Reshaping a minibinder against IscR

A tyrosine, set in a helix beside a threonine and a run of basic side chains, was the most distinctive residue of this site. The target was the HTH-type transcriptional regulator IscR from Bacillota, and the binder a helical miniprotein of 86 residues. None of the structures or effects here was tested experimentally; all were model-based predictions.

The target sequence: MHMKTGVEQSVYALVLLNMLPDKAVLPGEAISQQLGTSVTYFQKLLRKLVTADIITSVPGIKGGFRLKKKPEDIRVYDVYLAVEGQQSLYSSNGILVDLLDLEKEESCCLLSDLMEEAESSWKAVLKRETIASLSEEMCGERFKDKVAALEEWINNKMVI

The starting binder: GLSAEDQLATLRAQRQADYQVVNKEYDPEFDRLNEEWERIKREGGSAQQLEAVEAKKRVSYVPDDAEIEAVTAYYAELIYQVEANA

Predicted complex (target, then binder):
């Protein structure tokens, strides 16, 4: 089980957008530069987030992005789905059927139930965490000075 | 034909597939170039080296927001008609 870099980049991009005041936007290129990501790759990520209704794109020279959903309504699982799409962690290959020479009506896979439980547990963890909860944790005492510097950067780059 | 529920499910699946096309989600050349960009970044390469790869990626991927809007509008009309007739 592996969360790809694009999901991580998207989550922290959304945390960054959550720091915007109402109606402000951040240009996509500014976000990619701040995250240290490829501008062209990040444009593809942003489009996935737009088509998933997580963010809004404001067109034009003074355009950019902002959250469309409330941060408490954006689960980490929603970001994972937008970026990775629907994924199954396990597909049966019929080994148990072959091992026991099962008839058609006896066909089953003992590992399917186990892997469904594991997958459900993994998804449940991602469904508990939101952009709001991650933002609250980032903005706590631990990173106070670093977040203050980030807020200044946002004020310099945002467009109203 | 199909039930309204089945028609809506079909339309939404088609919409998602069309989004994948206009977003260039299947683009092996872009993916290869992006892996090169990430490798150069990881190895401490110069801004000039990174930009050279970005320039190649821009040739491979040219986004067009109007294509996304066209997909959205096309399926919104079809979905509306199915819902209105259900």
């Amino acid at each position: 089980m592996h969360m790809k870099t694009g999901v991580e980049q998207s989550v922290y991009a959304l945390v960054l957008l959550n720091m915007l005041p109402d109606k402000a936007v951040l240009p996509g290129e500014a976000i990619s530069q701040q995250l240290g990501t490829s501008v062209t790759y990040f444009q593809k990520l942003l489009r996935k987030l737009v088509t998933a209704d997580i963010i809004t794109s404001v067109p034009g020279i003074k355009g950019g992005f902002r959250l469309k959903k409330k941060p408490e309504d954006i689960r980490v699982y929603d970001v994972y789905l937008a970026v990775e799409g629907q994924q199954s962690l396990y597909s049966s290959n019929g080994i148990l059927v072959d091992l026991l020479d099962l008839e058609k009506e006896e066909s089953c896979c003992l590992l399917s139930d186990l892997m469904e439980e594991a997958e459900s547990s993994w998804k449940a963890v991602l469904k508990r965490e939101t952009i709001a909860s991650l933002s609250e944790e980032m903005c706590g005492e631990r990173f106070k000075d670093k977040v203050a510097a980030l807020e200044e950067w946002i004020n310099n780059k945002m467009v109203i | 034909g199909l039930s309204a529920e089945d028609q809506l499910a079909t339309l939404r699946a088609q919409r998602q597939a069309d989004y994948q096309v206009v977003n260039k989600e299947y683009d092996p050349e872009f993916d290869r170039l992006n892996e090169e960009w990430e490798r150069i970044k990881r190895e401490g390469g110069s801004a000039q080296q990174l930009e050279a790869v970005e320039a190649k990626k821009r040739v491979s991927y040219v986004p067009d927001d109007a294509e996304i809007e066209a997909v959205t509008a096309y399926y919104a009309e079809l979905i509306y008609q199915v819902e209105a007739n259900a």

That tyrosine was the target's Y41, and the binder's helix 2 lay against it. Helix 3 ran past target S38, T40, K44 and R47, while helix 1 reached T51. Each round made replacements in the template, meaning the best design so far, and was judged against it.

Round 1. Given Y19S+D31W, the model expected greatly diminished binding. Binder Y19, in helix 1, had rested on target T51, while D31, in helix 2, only grazed K44. No reliable pose emerged. Losing an aromatic ring or adding a bulky one could each have been responsible.

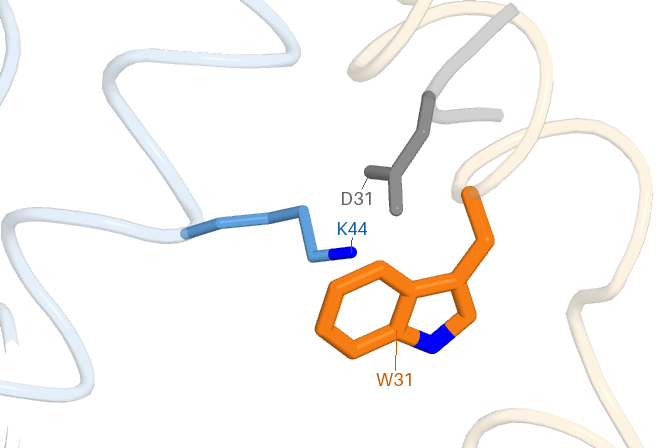
D31W near target K44, overlaid on the earlier pose, with the old side chain gray, the new one orange and target residues blue. Dashes in these pictures mark polar contacts in a single prediction; the text follows the consensus of the predictions, so the two can differ.

Round 2. The short version for F30D+N34I+E54H: likely much worse binding. In helix 2, F30 had covered target T40, Y41 and K44, and N34 had touched Y41. From helix 3, E54 had hydrogen-bonded to target S38, T40 and the V39 backbone. The variant could not be placed with confidence, plausibly because both a nonpolar patch and a polar anchor were disturbed.

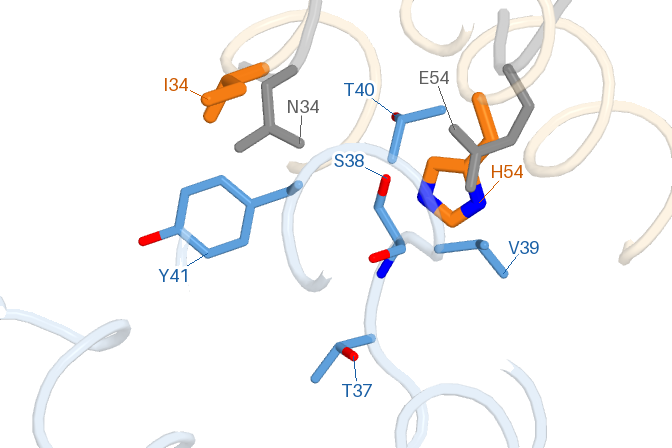
E54H and N34I on the earlier pose, with target T37 through Y41.

Round 3. With N23D+K24R applied, binding was presumably reduced. In helix 1, D23 formed a salt bridge with target R47, which N23 had merely brushed, but R24 lost the backbone hydrogen bond to target K44. Binder P63 and I68 also came off R47, so the new charge pair may have cost more than it supplied.

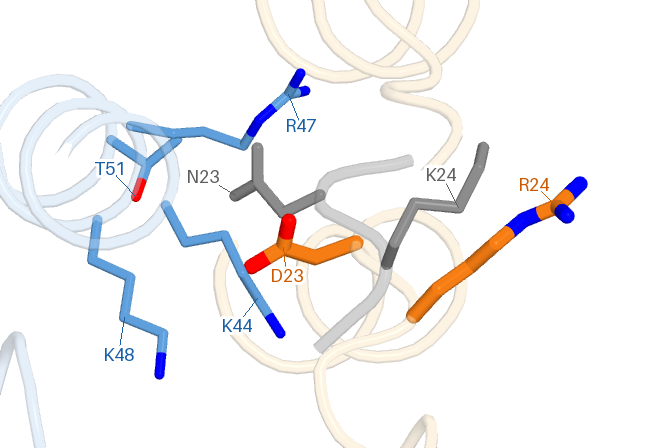
N23D and K24R with target K44, R47, K48 and T51.

Round 4. Predicted engagement of the target by the A55Q+K57L variant intensified, making it the template. In helix 3, L57 gave up lysine's hydrogen bonds to target S38 and T40 but still lay against T40, whose methyl group may suit a leucine. Position 55 made no lasting contact either way. Binder E38 also gained target T5 and Q9, and W37 gained G36.

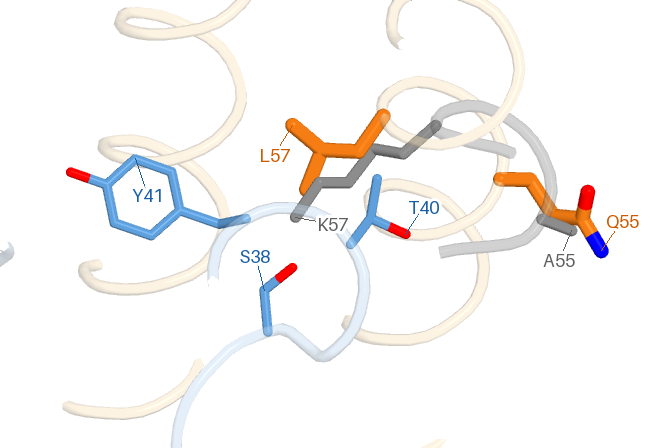
K57L and A55Q with target S38, T40 and Y41.

Round 5. With F30M+E54G, the modelled binder held the target far less firmly. Methionine replaced the flat ring over target T40, Y41 and K44, and glycine removed the carboxylate serving S38 and T40. No dependable pose was found, and the two losses could not be separated.

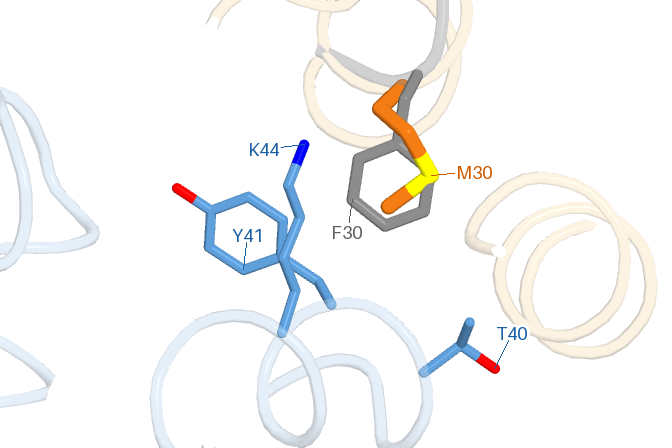
F30M on the earlier pose, with target T40, Y41 and K44.

Round 6. Given E25V+E54F, the expected binding was sharply diminished. Binder E25, in a loop, had leaned on target K48. Phenylalanine at 54 could not accept the hydrogen bonds glutamate had taken from target S38 and T40. The pose was again uncertain, this time with F30 intact, which cast suspicion on position 54.

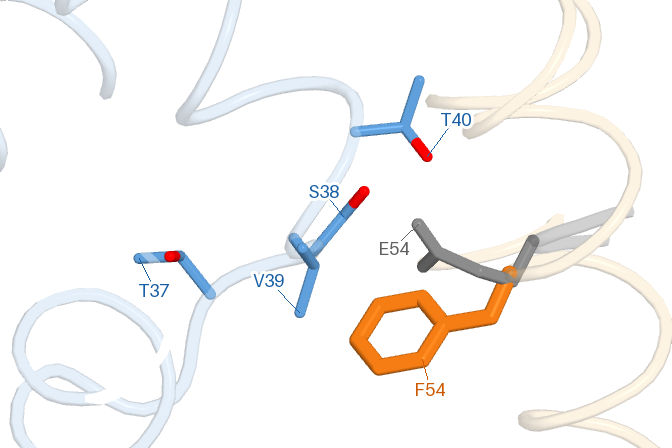
E54F on the earlier pose, with target T37, S38, V39 and T40.

Round 7. The short version for E38R+I68L: likely worse binding. In helix 2, R38 stayed against target T5 but lost the hydrogen bond to Q9. In helix 3, L68 kept target T51 and added R47. Perhaps Q9 preferred an acceptor, though contacts also changed elsewhere, with binder E25 moving from target K48 to E84.

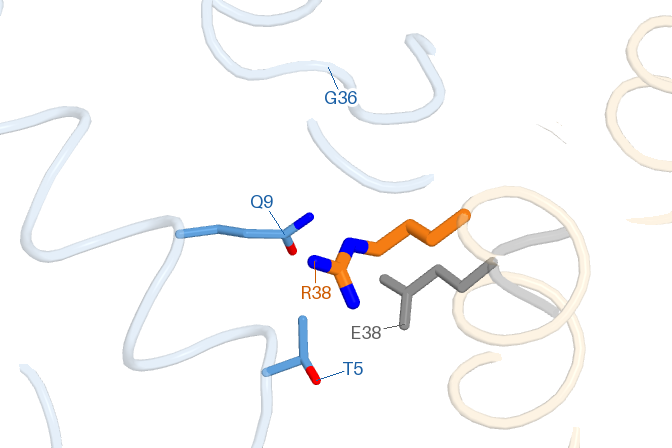
E38R with target T5, Q9 and G36.

Round 8. With D27W+Y61E applied, binding was presumably maintained, and the template stayed. Binder Y61, in helix 3, had lain on target T40 and K44 and hydrogen-bonded to R47; E61 made no lasting contact. However, the loop residue W27 spread over target Y41, K44 and K48 as the pose shifted. One aromatic ring may have compensated for another.

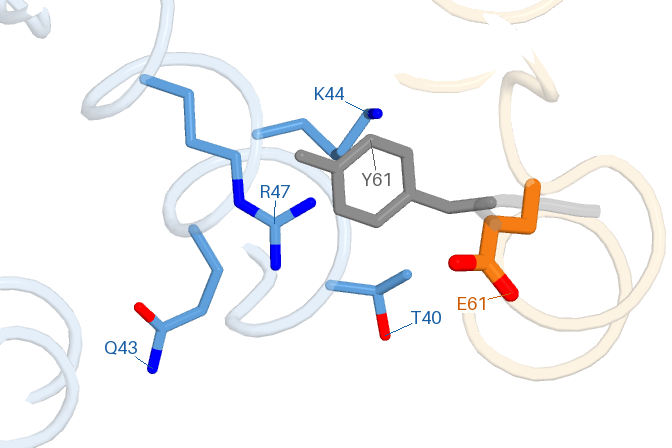
Y61E with target T40, Q43, K44 and R47.

Round 9. Predicted engagement by the K41M+Y61W variant waned steeply. Binder K41, in helix 2, had hardly reached target G36, whereas Y61 had sat against T40, K44 and R47. Tryptophan may have been too large there, but with no trustworthy pose and a second replacement, that remained a guess.

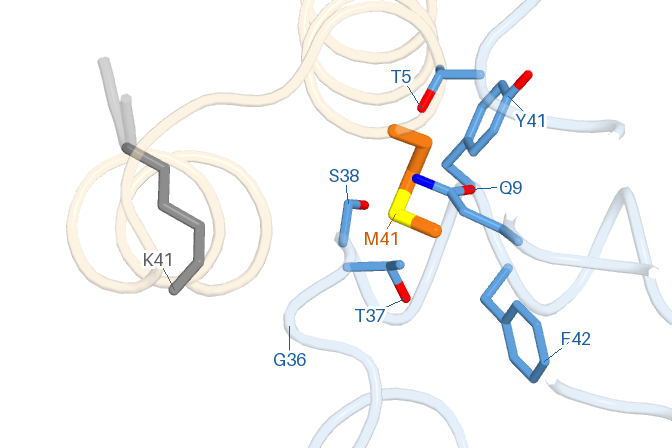
K41M on the earlier pose, with nearby target residues including G36, T37 and Y41.

Round 10. With K24N+N34V, the modelled binder held the target more firmly and became the template. N24 traded the backbone hydrogen bond to target K44 for a hydrogen bond to K48 and contact with E84. Removing a positive charge near those lysines may have helped. V34 touched target Y41 as asparagine had, and binder Q16 gained a hydrogen bond to the T51 backbone.

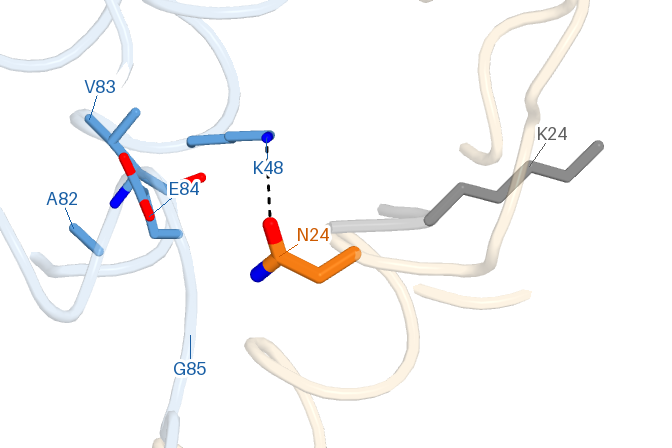
K24N, with the old binder laid onto the new pose, beside target K48 and A82 through G85.

Round 11. Given R15K+E54D+P63A, the model expected essentially unaltered binding, so the template stood. The shorter D54 still hydrogen-bonded to target S38 and T40, though no longer to the V39 backbone, suggesting that the carboxylate mattered more than its reach. K15, in helix 1, lost a faint touch on target D53. A63, in helix 3, left target R47, which binder I68 picked up.

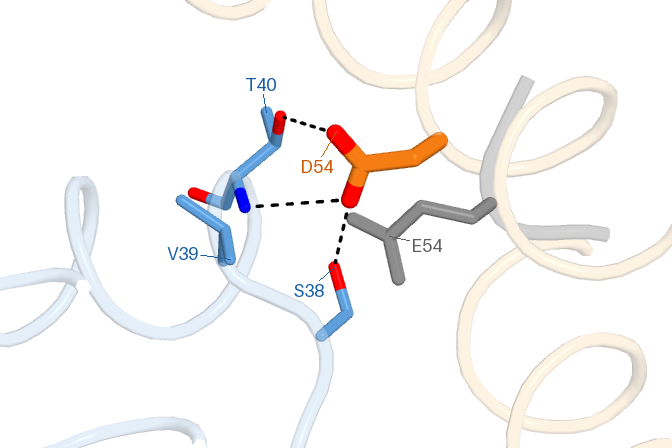
E54D with target S38, V39 and T40.

Round 12. The short version for Q16I+D31P+P63G: likely worse binding. I16 could not keep glutamine's hydrogen bond to the target T51 backbone, P31 lost a salt bridge to target K4, and G63 left R47. Proline and glycine may also have unsettled their helices. New salt bridges from binder D64 to target K44 and R47 did not make up the difference.

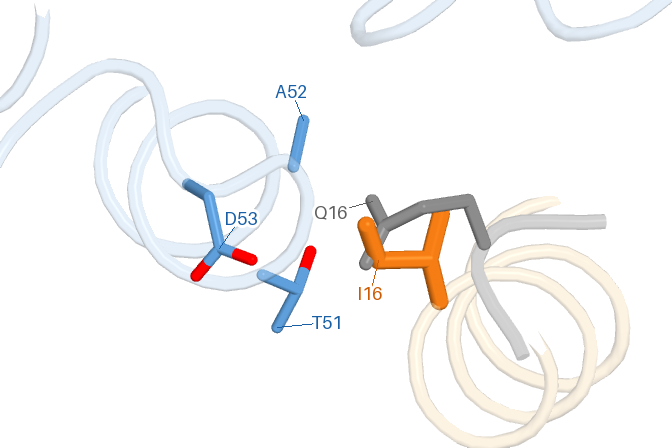
Q16I with target T51, A52 and D53.

Round 13. With V34N+Y61F+D65N applied, binding was presumably enhanced, giving a new template. The restored N34 still touched target Y41. F61 lost the hydrogen bond to target R47 but lay across T40, Q43 and K44, suggesting that the ring sufficed. N65, in helix 3, gave up its salt bridge to R47, which paired with binder D64 and N23 instead. Binder N24 lost its hold on target K48 and E84, and no single replacement could be credited.

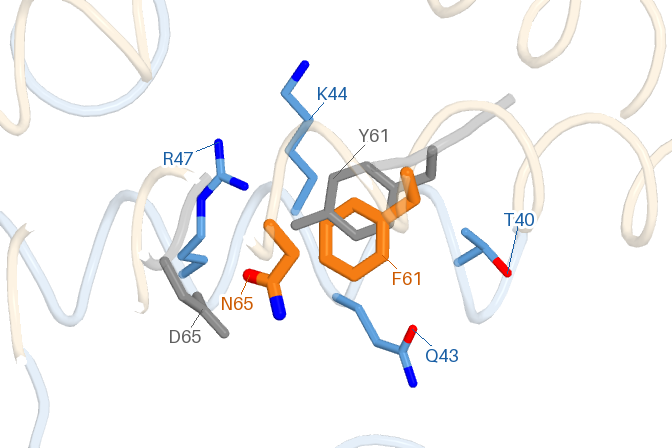
Y61F and D65N with target T40, Q43, K44 and R47.

Round 14. Predicted engagement by the N65D+I68M variant persisted about unchanged, and neither replacement was kept. D65 only skimmed target R47, as N65 had, and M68 rested on it like isoleucine. With binder D64 already paired to that arginine, the charge at 65 seemed to matter little.

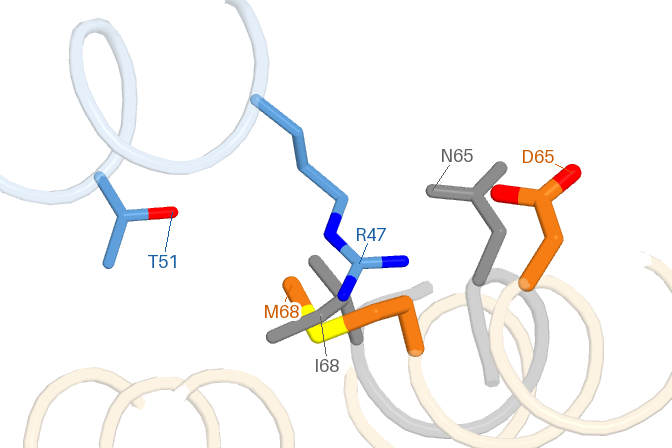
I68M and N65D with target R47 and T51.

Round 15. With N34Y+E38N+N65Y, the modelled binder held the target less firmly. Y34 kept target Y41 and added S38 and a hydrogen bond to T37, while Y65 stayed marginal. But N38 lost target Q9, perhaps being too short, binder W37 left G36, and D64 lost its salt bridge to R47. Those losses apparently outweighed the gains.

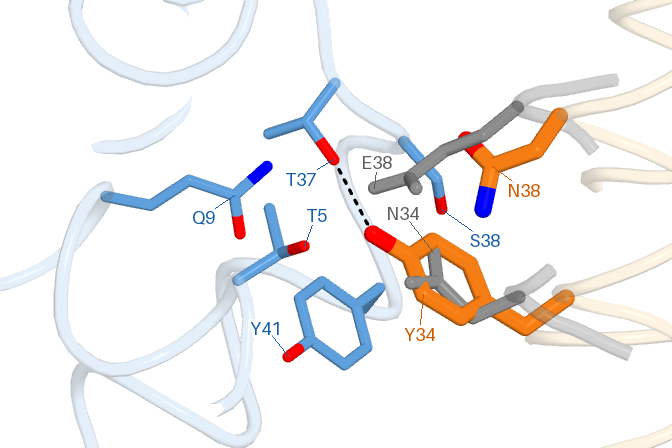
N34Y and E38N with target T5, Q9, T37, S38 and Y41.

Round 16. Given N24Y+F61E, the model expected greatly diminished binding. Where N24 had scarcely touched target E84 through Q86, Y24 lay along K48 and A82 through G85, hydrogen-bonding to the L81 and A82 backbone. E61 kept target T40 and formed a salt bridge with R47, but left Q43 and K44. The new contacts did not explain the drop; losing the ring, with no W27 to compensate, might.

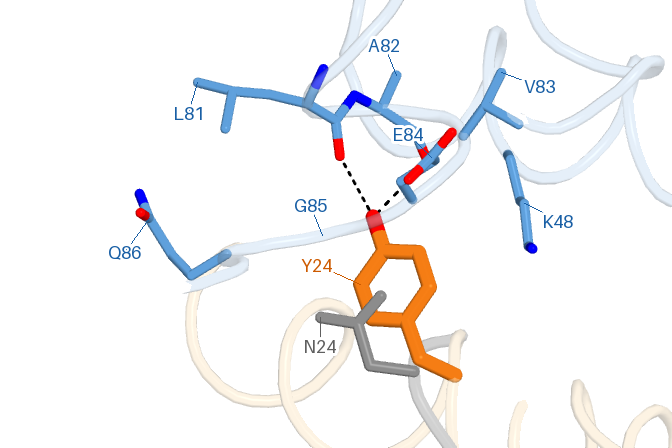
N24Y with target K48 and L81 through Q86.

The best design overall came from round 13 and carried K24N+A55Q+K57L+Y61F+D65N. Its interface was modelled with confidence, and its predicted binding was far better than that of the starting binder.

The final binder: GLSAEDQLATLRAQRQADYQVVNNEYDPEFDRLNEEWERIKREGGSAQQLEAVEQKLRVSFVPDNAEIEAVTAYYAELIYQVEANA

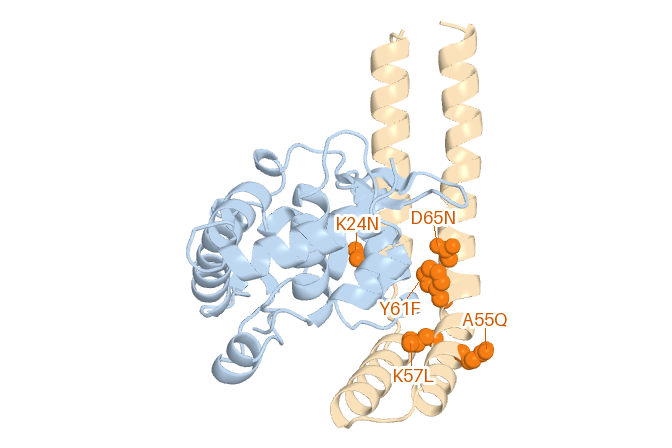
The final complex, with the target pale blue, the binder pale orange and side chains that differ from the start as orange spheres.

So what did this target want? With replacements always made together, the lessons were inferences. The predictions favored a carboxylate at binder position 54, glutamate or aspartate, facing target S38 and T40. Around target T40, Y41 and K44 they favored nonpolar cover: phenylalanine at 30 and 61, and leucine at 57. Target R47 was served by the binder's acidic D64, polar N23 and hydrophobic I68. At the edges, the favored designs kept Q16 and Y19 on target T51, W37 on the G36 to S38 loop, and E38 on Q9, with a modest side chain at 34 and asparagine at 24.

The predictions disfavored variants that removed the acid at 54 or 38, gave up the ring at 30, or put proline at 31 together with glycine at 63. At 61, they argued against tryptophan, and against glutamate without a compensating ring elsewhere. On this basic surface, an added salt bridge was no guarantee of better predicted binding when nonpolar packing was lost with it.